Changing a nanobody one residue at a time against a Spo0A homolog

The target is a stage 0 sporulation protein A homolog from Eubacteriales, possibly a single domain of it: MNIETNGGNNIIRILLIEDDNDLSMATAMAMGLEQRGYSVDAVYTGAAALETLEHERIDLILLDVMLPDIEGHELILQMRSDRVGYIGPIIFMSCLADSSNIVDAFRNGGNDYIVKPAKFEALVERIETNLAEQRQGKPMGKFWYKRFMIDHPKRVVYRAEDGIVKEKIPLSPTEYSLLKELTAHAGEVILYKQLYKRIWKLDDLGDVRTLMVHVSNLKRKLHLNGTDVISAIRGVGYLFQDL

The starting nanobody, numbered sequentially rather than by an antibody scheme, is: QVQLVESGGGPVEAGGSLRLSCAASGRTADLFAMAWFRQAPGKEREFLSVLLRNGELLSIADSVKGRFTMSRDPAKITVYLQMNGLKPEDTAVYYCAAVANFRLSALESPSQYKDWGQGTQVTVSS

Nothing here has been tested in the laboratory, and all structures and effects on binding are a model's predictions.

The first variant carries F102L, in the nanobody's CDR3, where Phe102 makes a backbone-to-backbone hydrogen bond with Ala42 on a target strand. It scores above the starting design and becomes the best design so far. Leu102 keeps the same bond, so the contacts do not explain the gain, though they suggest that an aromatic ring is unnecessary here.

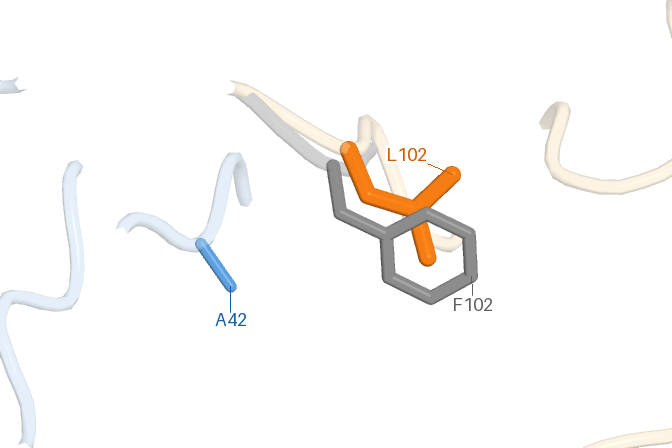
F102L beside the target's Ala42, with the old side chain in gray, the new one in orange and target residues in blue. Throughout, dashed lines are the polar contacts of just the one model drawn; the text goes by what most predictions agree on, which may be fewer bonds.

A100S adds a hydroxyl to CDR3's Ala100, which only grazes the target's Ala42, Val43 and Ala48. The variant scores level with the best design so far, and alanine stays. Serine is just as loosely engaged with those residues, and its hydroxyl apparently finds no partner on the target.

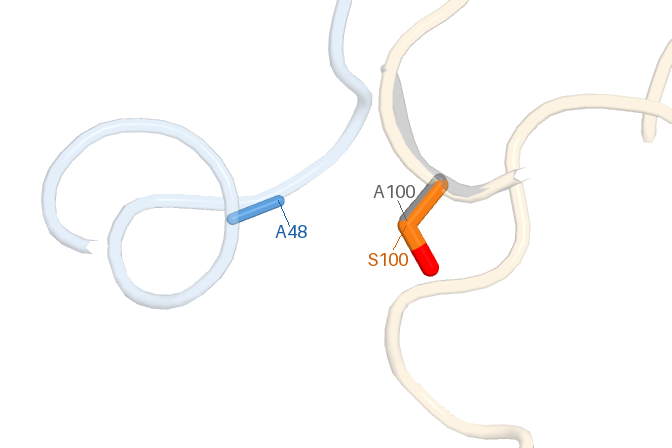
A100S with the target's Ala48.

L104K puts a positive charge in place of CDR3's Leu104, which rests against the target's Ala30, Glu34 and Val40 and shares a backbone hydrogen bond with Val40. The result falls far below the best design so far, and the model cannot place the nanobody reliably. Although Glu34 might seem a good partner for lysine, the site between helix and strand is largely nonpolar, and burying a charge there probably costs too much.

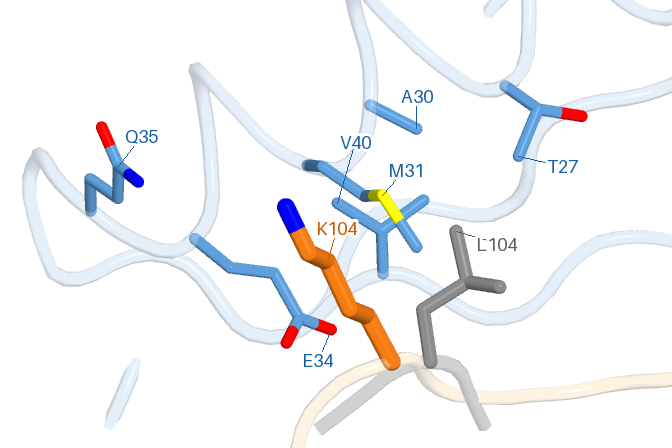
L104K laid onto the earlier design's pose, among the target's Thr27, Ala30, Met31, Glu34, Gln35 and Val40.

Asn101, also in CDR3, hydrogen-bonds to the target's Asp41 and Thr52 and lies against Asp41 and Val43. N101D turns its amide into a carboxylate. This variant scores far below the best design so far and has no dependable binding geometry. Aspartate has nearly the same shape as asparagine, but its side chain cannot donate a hydrogen bond, and its negative charge would probably repel Asp41.

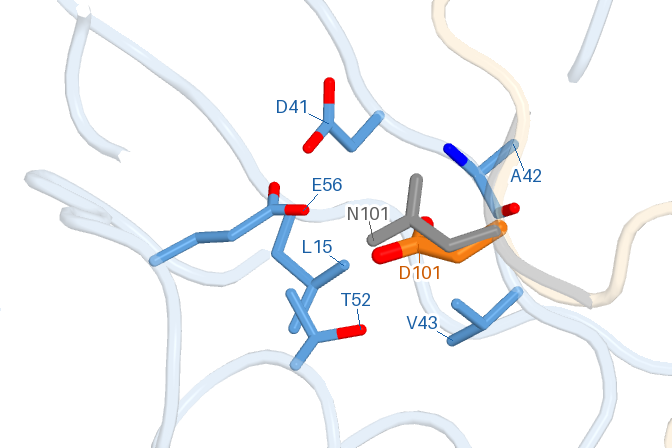
N101D overlaid on the earlier design's pose, with the target's Leu15, Asp41, Ala42, Val43, Thr52 and Glu56.

N101I offers a branched hydrocarbon to the same spot, where the asparagine touches the target's Val43 and bonds to Asp41 and Thr52. It too lands far below the best design so far, with the nanobody's position left uncertain. Since isoleucine is uncharged, repulsion cannot be the whole story at this position. Both replacements remove the amide, which points to its hydrogen bonds as the likely requirement.

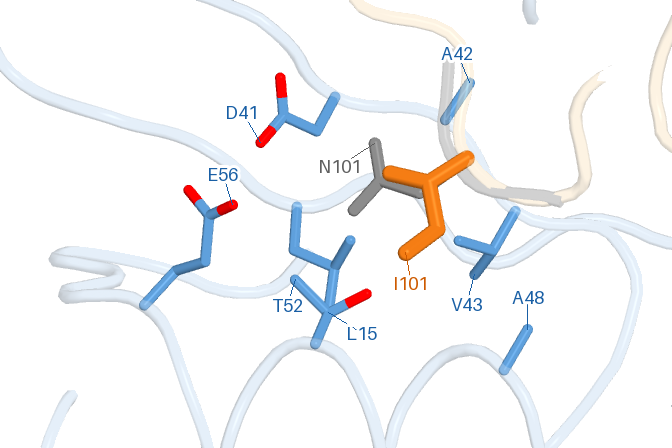
N101I among the target's Leu15, Asp41, Ala42, Val43, Ala48, Thr52 and Glu56.

In CDR1, A29F enlarges Ala29, which hardly reaches the target's Tyr44 and Thr45. The variant scores above the best design so far and takes its place, carrying Leu102 and Phe29. The new ring settles against Thr45 and Pro68, both in target loops. Proline is a good partner for an aromatic ring, and the gain plausibly comes from covering surface that alanine was too short to reach.

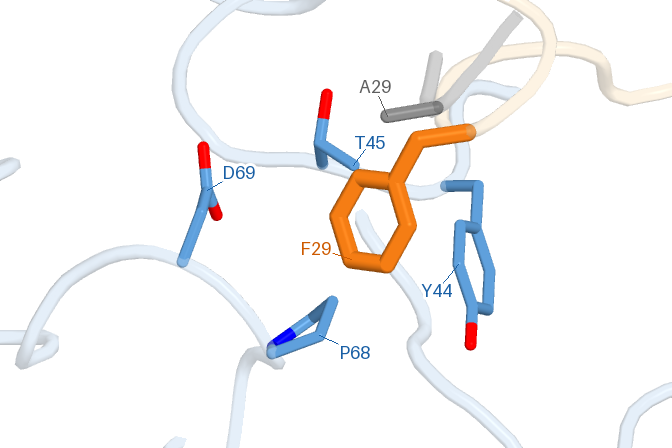
A29F with the target's Tyr44, Thr45, Pro68 and Asp69.

L104I moves the branch point of Leu104, the CDR3 side chain that leans on the target's Ala30, Glu34 and Val40. This scores above the best design so far, and the change is carried forward. Ile104 retains those contacts and the backbone bond to Val40 while also reaching Met31, and the nanobody's Phe32 now meets the target's Thr27. Isoleucine stays nonpolar, unlike lysine, and its shape seems to fit the helix more closely than leucine's.

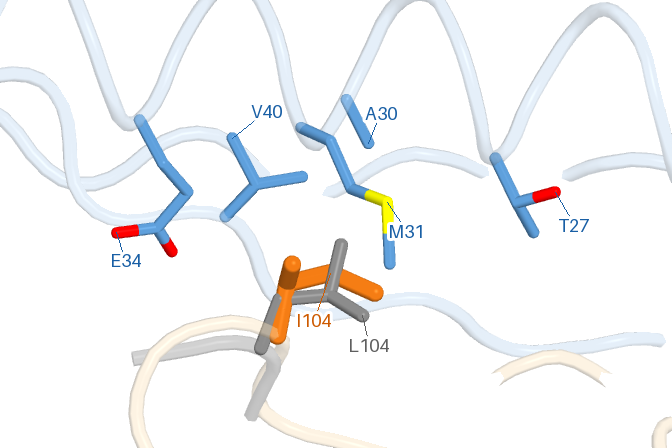
L104I among the target's Thr27, Ala30, Met31, Glu34 and Val40.

S105A removes the hydroxyl from CDR3's Ser105, whose backbone hydrogen-bonds to the target's Glu34. The variant scores about the same as the best design so far, so serine remains. Ala105 makes the same bond, as one would expect of a main-chain contact, and the hydroxyl appears to contribute little.

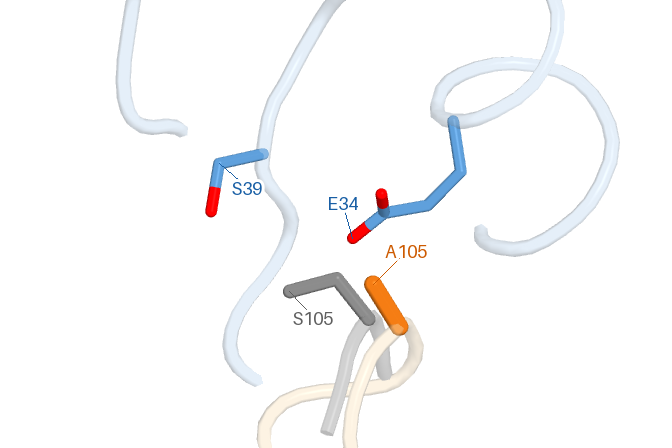
S105A near the target's Glu34 and Ser39.

I104P places a proline where Ile104 touches the target's Ala30, Met31, Glu34 and Val40 and pairs with the Val40 backbone. It scores below the best design so far and is dropped. Pro104 still meets the three helix residues but loses Val40, including the hydrogen bond. The nanobody's Phe32 and Leu52 also leave Thr27, and Asn101 loses its bond to Asp41, although Ser105 gains one to Glu34. Proline has no backbone NH and restricts the chain, which probably disturbs the loop's pairing with the target strand.

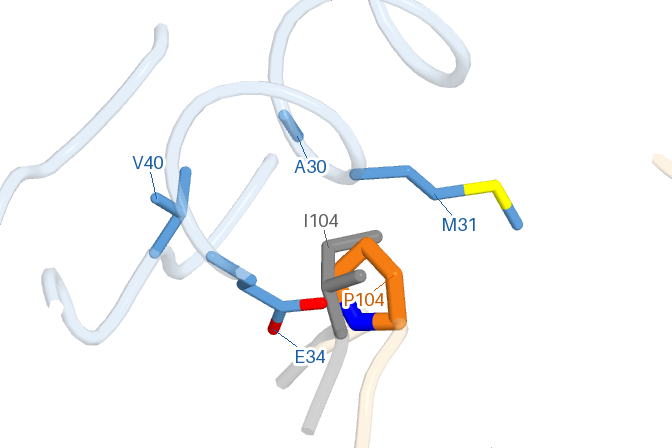
I104P with the target's Ala30, Met31, Glu34 and Val40.

In CDR2, Arg53 forms a salt bridge with the target's Asp20 and lies along Tyr44. R53V makes it short and neutral, and the variant scores far below the best design so far. Val53 loses both partners and only brushes Leu23, while the nanobody's Phe29 picks up a contact with Asp69. Arginine's charge and reach both probably matter, though this change removes them together and cannot tell them apart.

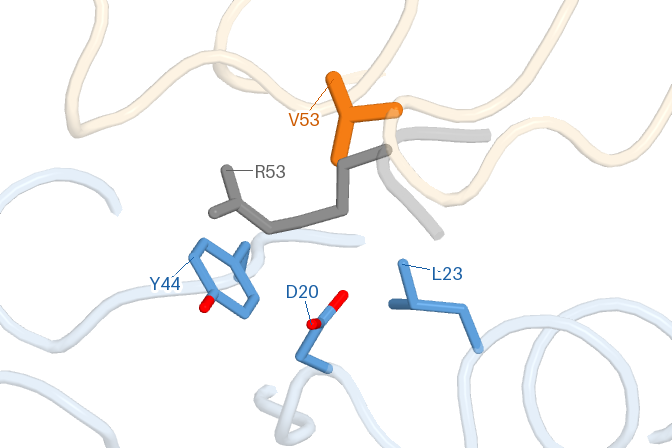
R53V with the target's Asp20, Leu23 and Tyr44.

S105G strips the side chain from Ser105, leaving the backbone that bonds to the target's Glu34. Scoring above the best design so far, this variant replaces it, and Gly105 joins Phe29, Leu102 and Ile104. The bond to Glu34 is unchanged, so the contacts offer no explanation. Because alanine made no difference, the benefit may come from having no side chain at all, which lets the backbone adopt angles that are awkward for other residues.

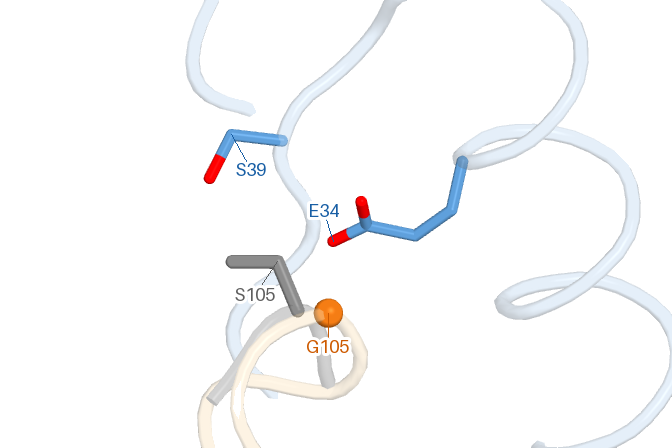
S105G near the target's Glu34 and Ser39.

N101Y brings a large ring with a hydroxyl to the position where Asn101 bonds to the target's Asp41 and Thr52. The variant comes out far below the best design so far. Tyr101 touches Val43 but makes neither hydrogen bond, and the nanobody's Phe29 again meets Asp69. Tyrosine can donate a hydrogen bond, but its hydroxyl probably sits too far from the backbone. Together with aspartate and isoleucine, this suggests that the site needs a compact, neutral polar group.

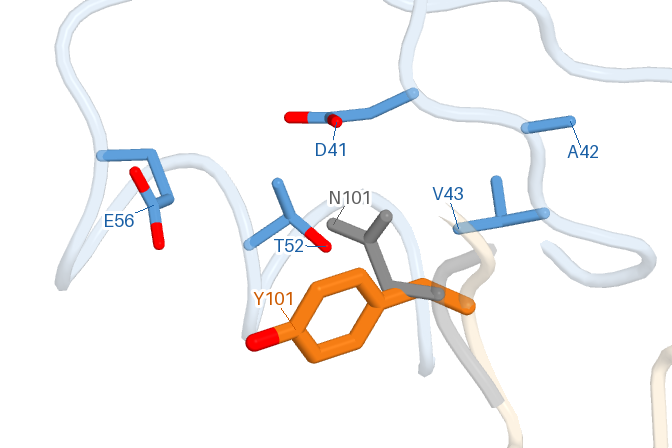
N101Y among the target's Asp41, Ala42, Val43, Thr52 and Glu56.

L58V shortens CDR2's Leu58, which sits against Met31 on the target helix. Modest as the change looks, it scores far below the best design so far. Val58 touches both Met31 and Thr27, while the nanobody's Phe32 loses its own contact with Thr27. The shorter side chain may shift how the nanobody sits on the helix, but the contacts do not fully account for so large a drop.

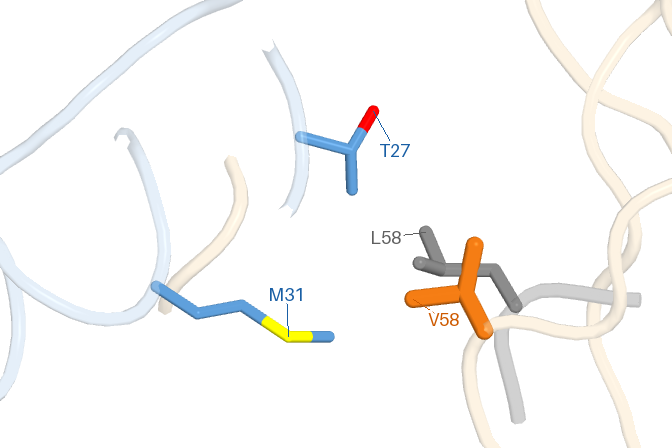
L58V with the target's Thr27 and Met31.

R103K exchanges one positive residue for another in CDR3, where Arg103 makes salt bridges with the target's Asp41 and Glu56 and lies near the like-charged Arg13. The variant scores on a par with the best design so far, and arginine is retained. Lys103 forms both salt bridges and is also close to Arg13. The positive charge seems to matter more than the group that carries it, although no neutral residue is tried here.

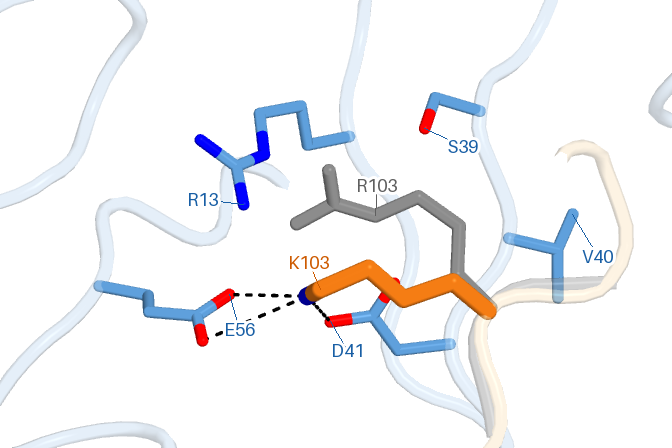
R103K among the target's Arg13, Ser39, Val40, Asp41 and Glu56.

D30Y introduces an aromatic ring in CDR1 in place of Asp30, which touches the target's Thr45 and hydrogen-bonds to it. This one scores far below the best design so far. Tyr30 lies against Thr45 and Ala47, and the neighboring Phe29 reaches Asp69, but the hydrogen bond is gone. The added contact evidently does not compensate, perhaps because this position needs a short polar anchor where position 29 had room for bulk.

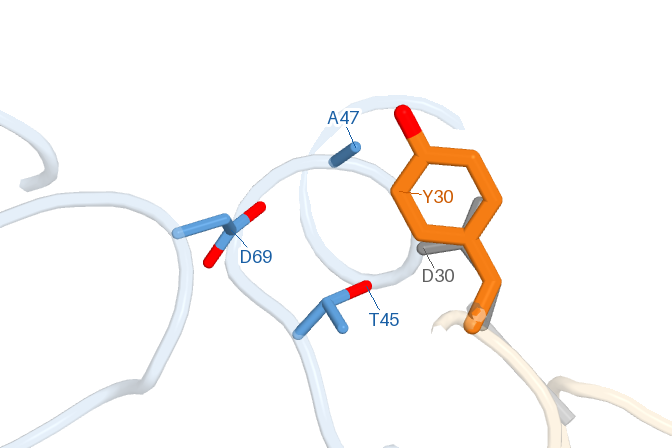
D30Y with the target's Thr45, Ala47 and Asp69.

L107D puts a negative charge at CDR3's Leu107, which has only glancing contact with the target's Met31. The variant scores far below the best design so far, and the model finds no arrangement of the complex that it can trust. So light a contact does not explain the loss. Leucine may support the fold of CDR3, or aspartate may be poorly tolerated beside the nonpolar Met31.

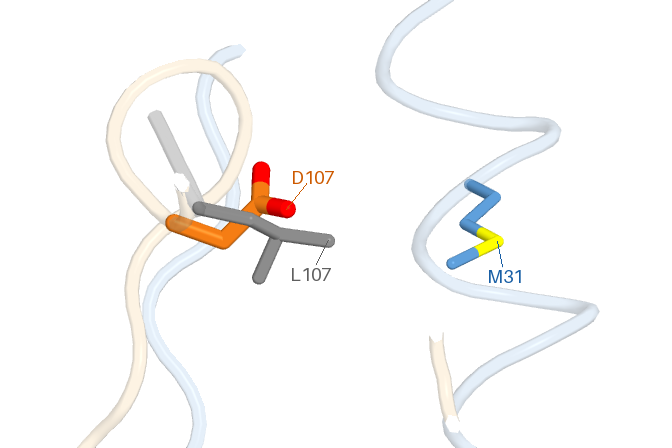
L107D superimposed on the earlier design's pose, near the target's Met31.

L58Y makes Leu58, the CDR2 residue against the target's Met31, larger and aromatic. It scores far below the best design so far, and no reliable placement emerges. The ring may be too bulky for the space against the helix. With the smaller valine also faring badly, the position appears to need something close to leucine's size and shape.

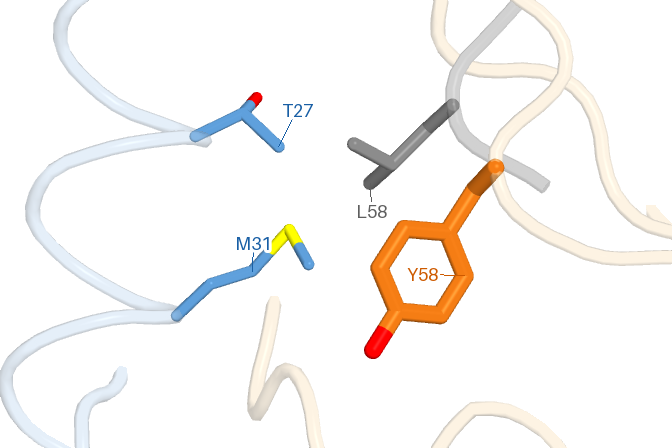
L58Y with the target's Thr27 and Met31.

The best design overall carries A29F + F102L + L104I + S105G. It scores far above the starting nanobody, and its interface is predicted with confidence. Its sequence is: QVQLVESGGGPVEAGGSLRLSCAASGRTFDLFAMAWFRQAPGKEREFLSVLLRNGELLSIADSVKGRFTMSRDPAKITVYLQMNGLKPEDTAVYYCAAVANLRIGALESPSQYKDWGQGTQVTVSS

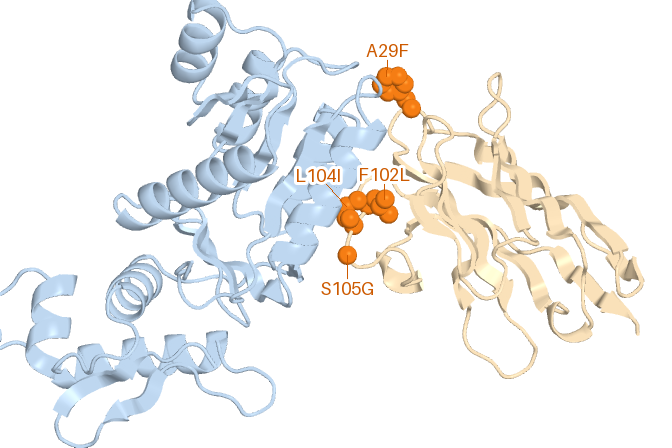
The whole final complex, with the target in pale blue, the nanobody in pale orange and the side chains that differ from the start as orange spheres.

For this target, the predictions favor a CDR3 whose backbone pairs with the exposed strand, through position 102 to Ala42 and position 104 to Val40. Leucine is preferred over phenylalanine at 102, isoleucine fits best of the residues tried at 104, and glycine is favored at 105, where the backbone bonds to Glu34. The nanobody's polar anchors are Asn101 for the target's Asp41 and Thr52, Asp30 for Thr45, and Arg53 for Asp20, while either arginine or lysine at 103 serves Asp41 and Glu56.

The target's helix is best met with nonpolar side chains, with the nanobody's Leu58 and Ile104 against Met31, and Phe32 and Leu52 against Leu23 and Thr27, though the latter pair is never varied. An aromatic ring at 29 is favored for covering Thr45 and Pro68. The predictions argue against lysine or proline at 104, aspartate at 107, a smaller or bulkier residue at 58, and giving up the polar anchors at 30, 53 and 101, even when the replacement brings new contacts.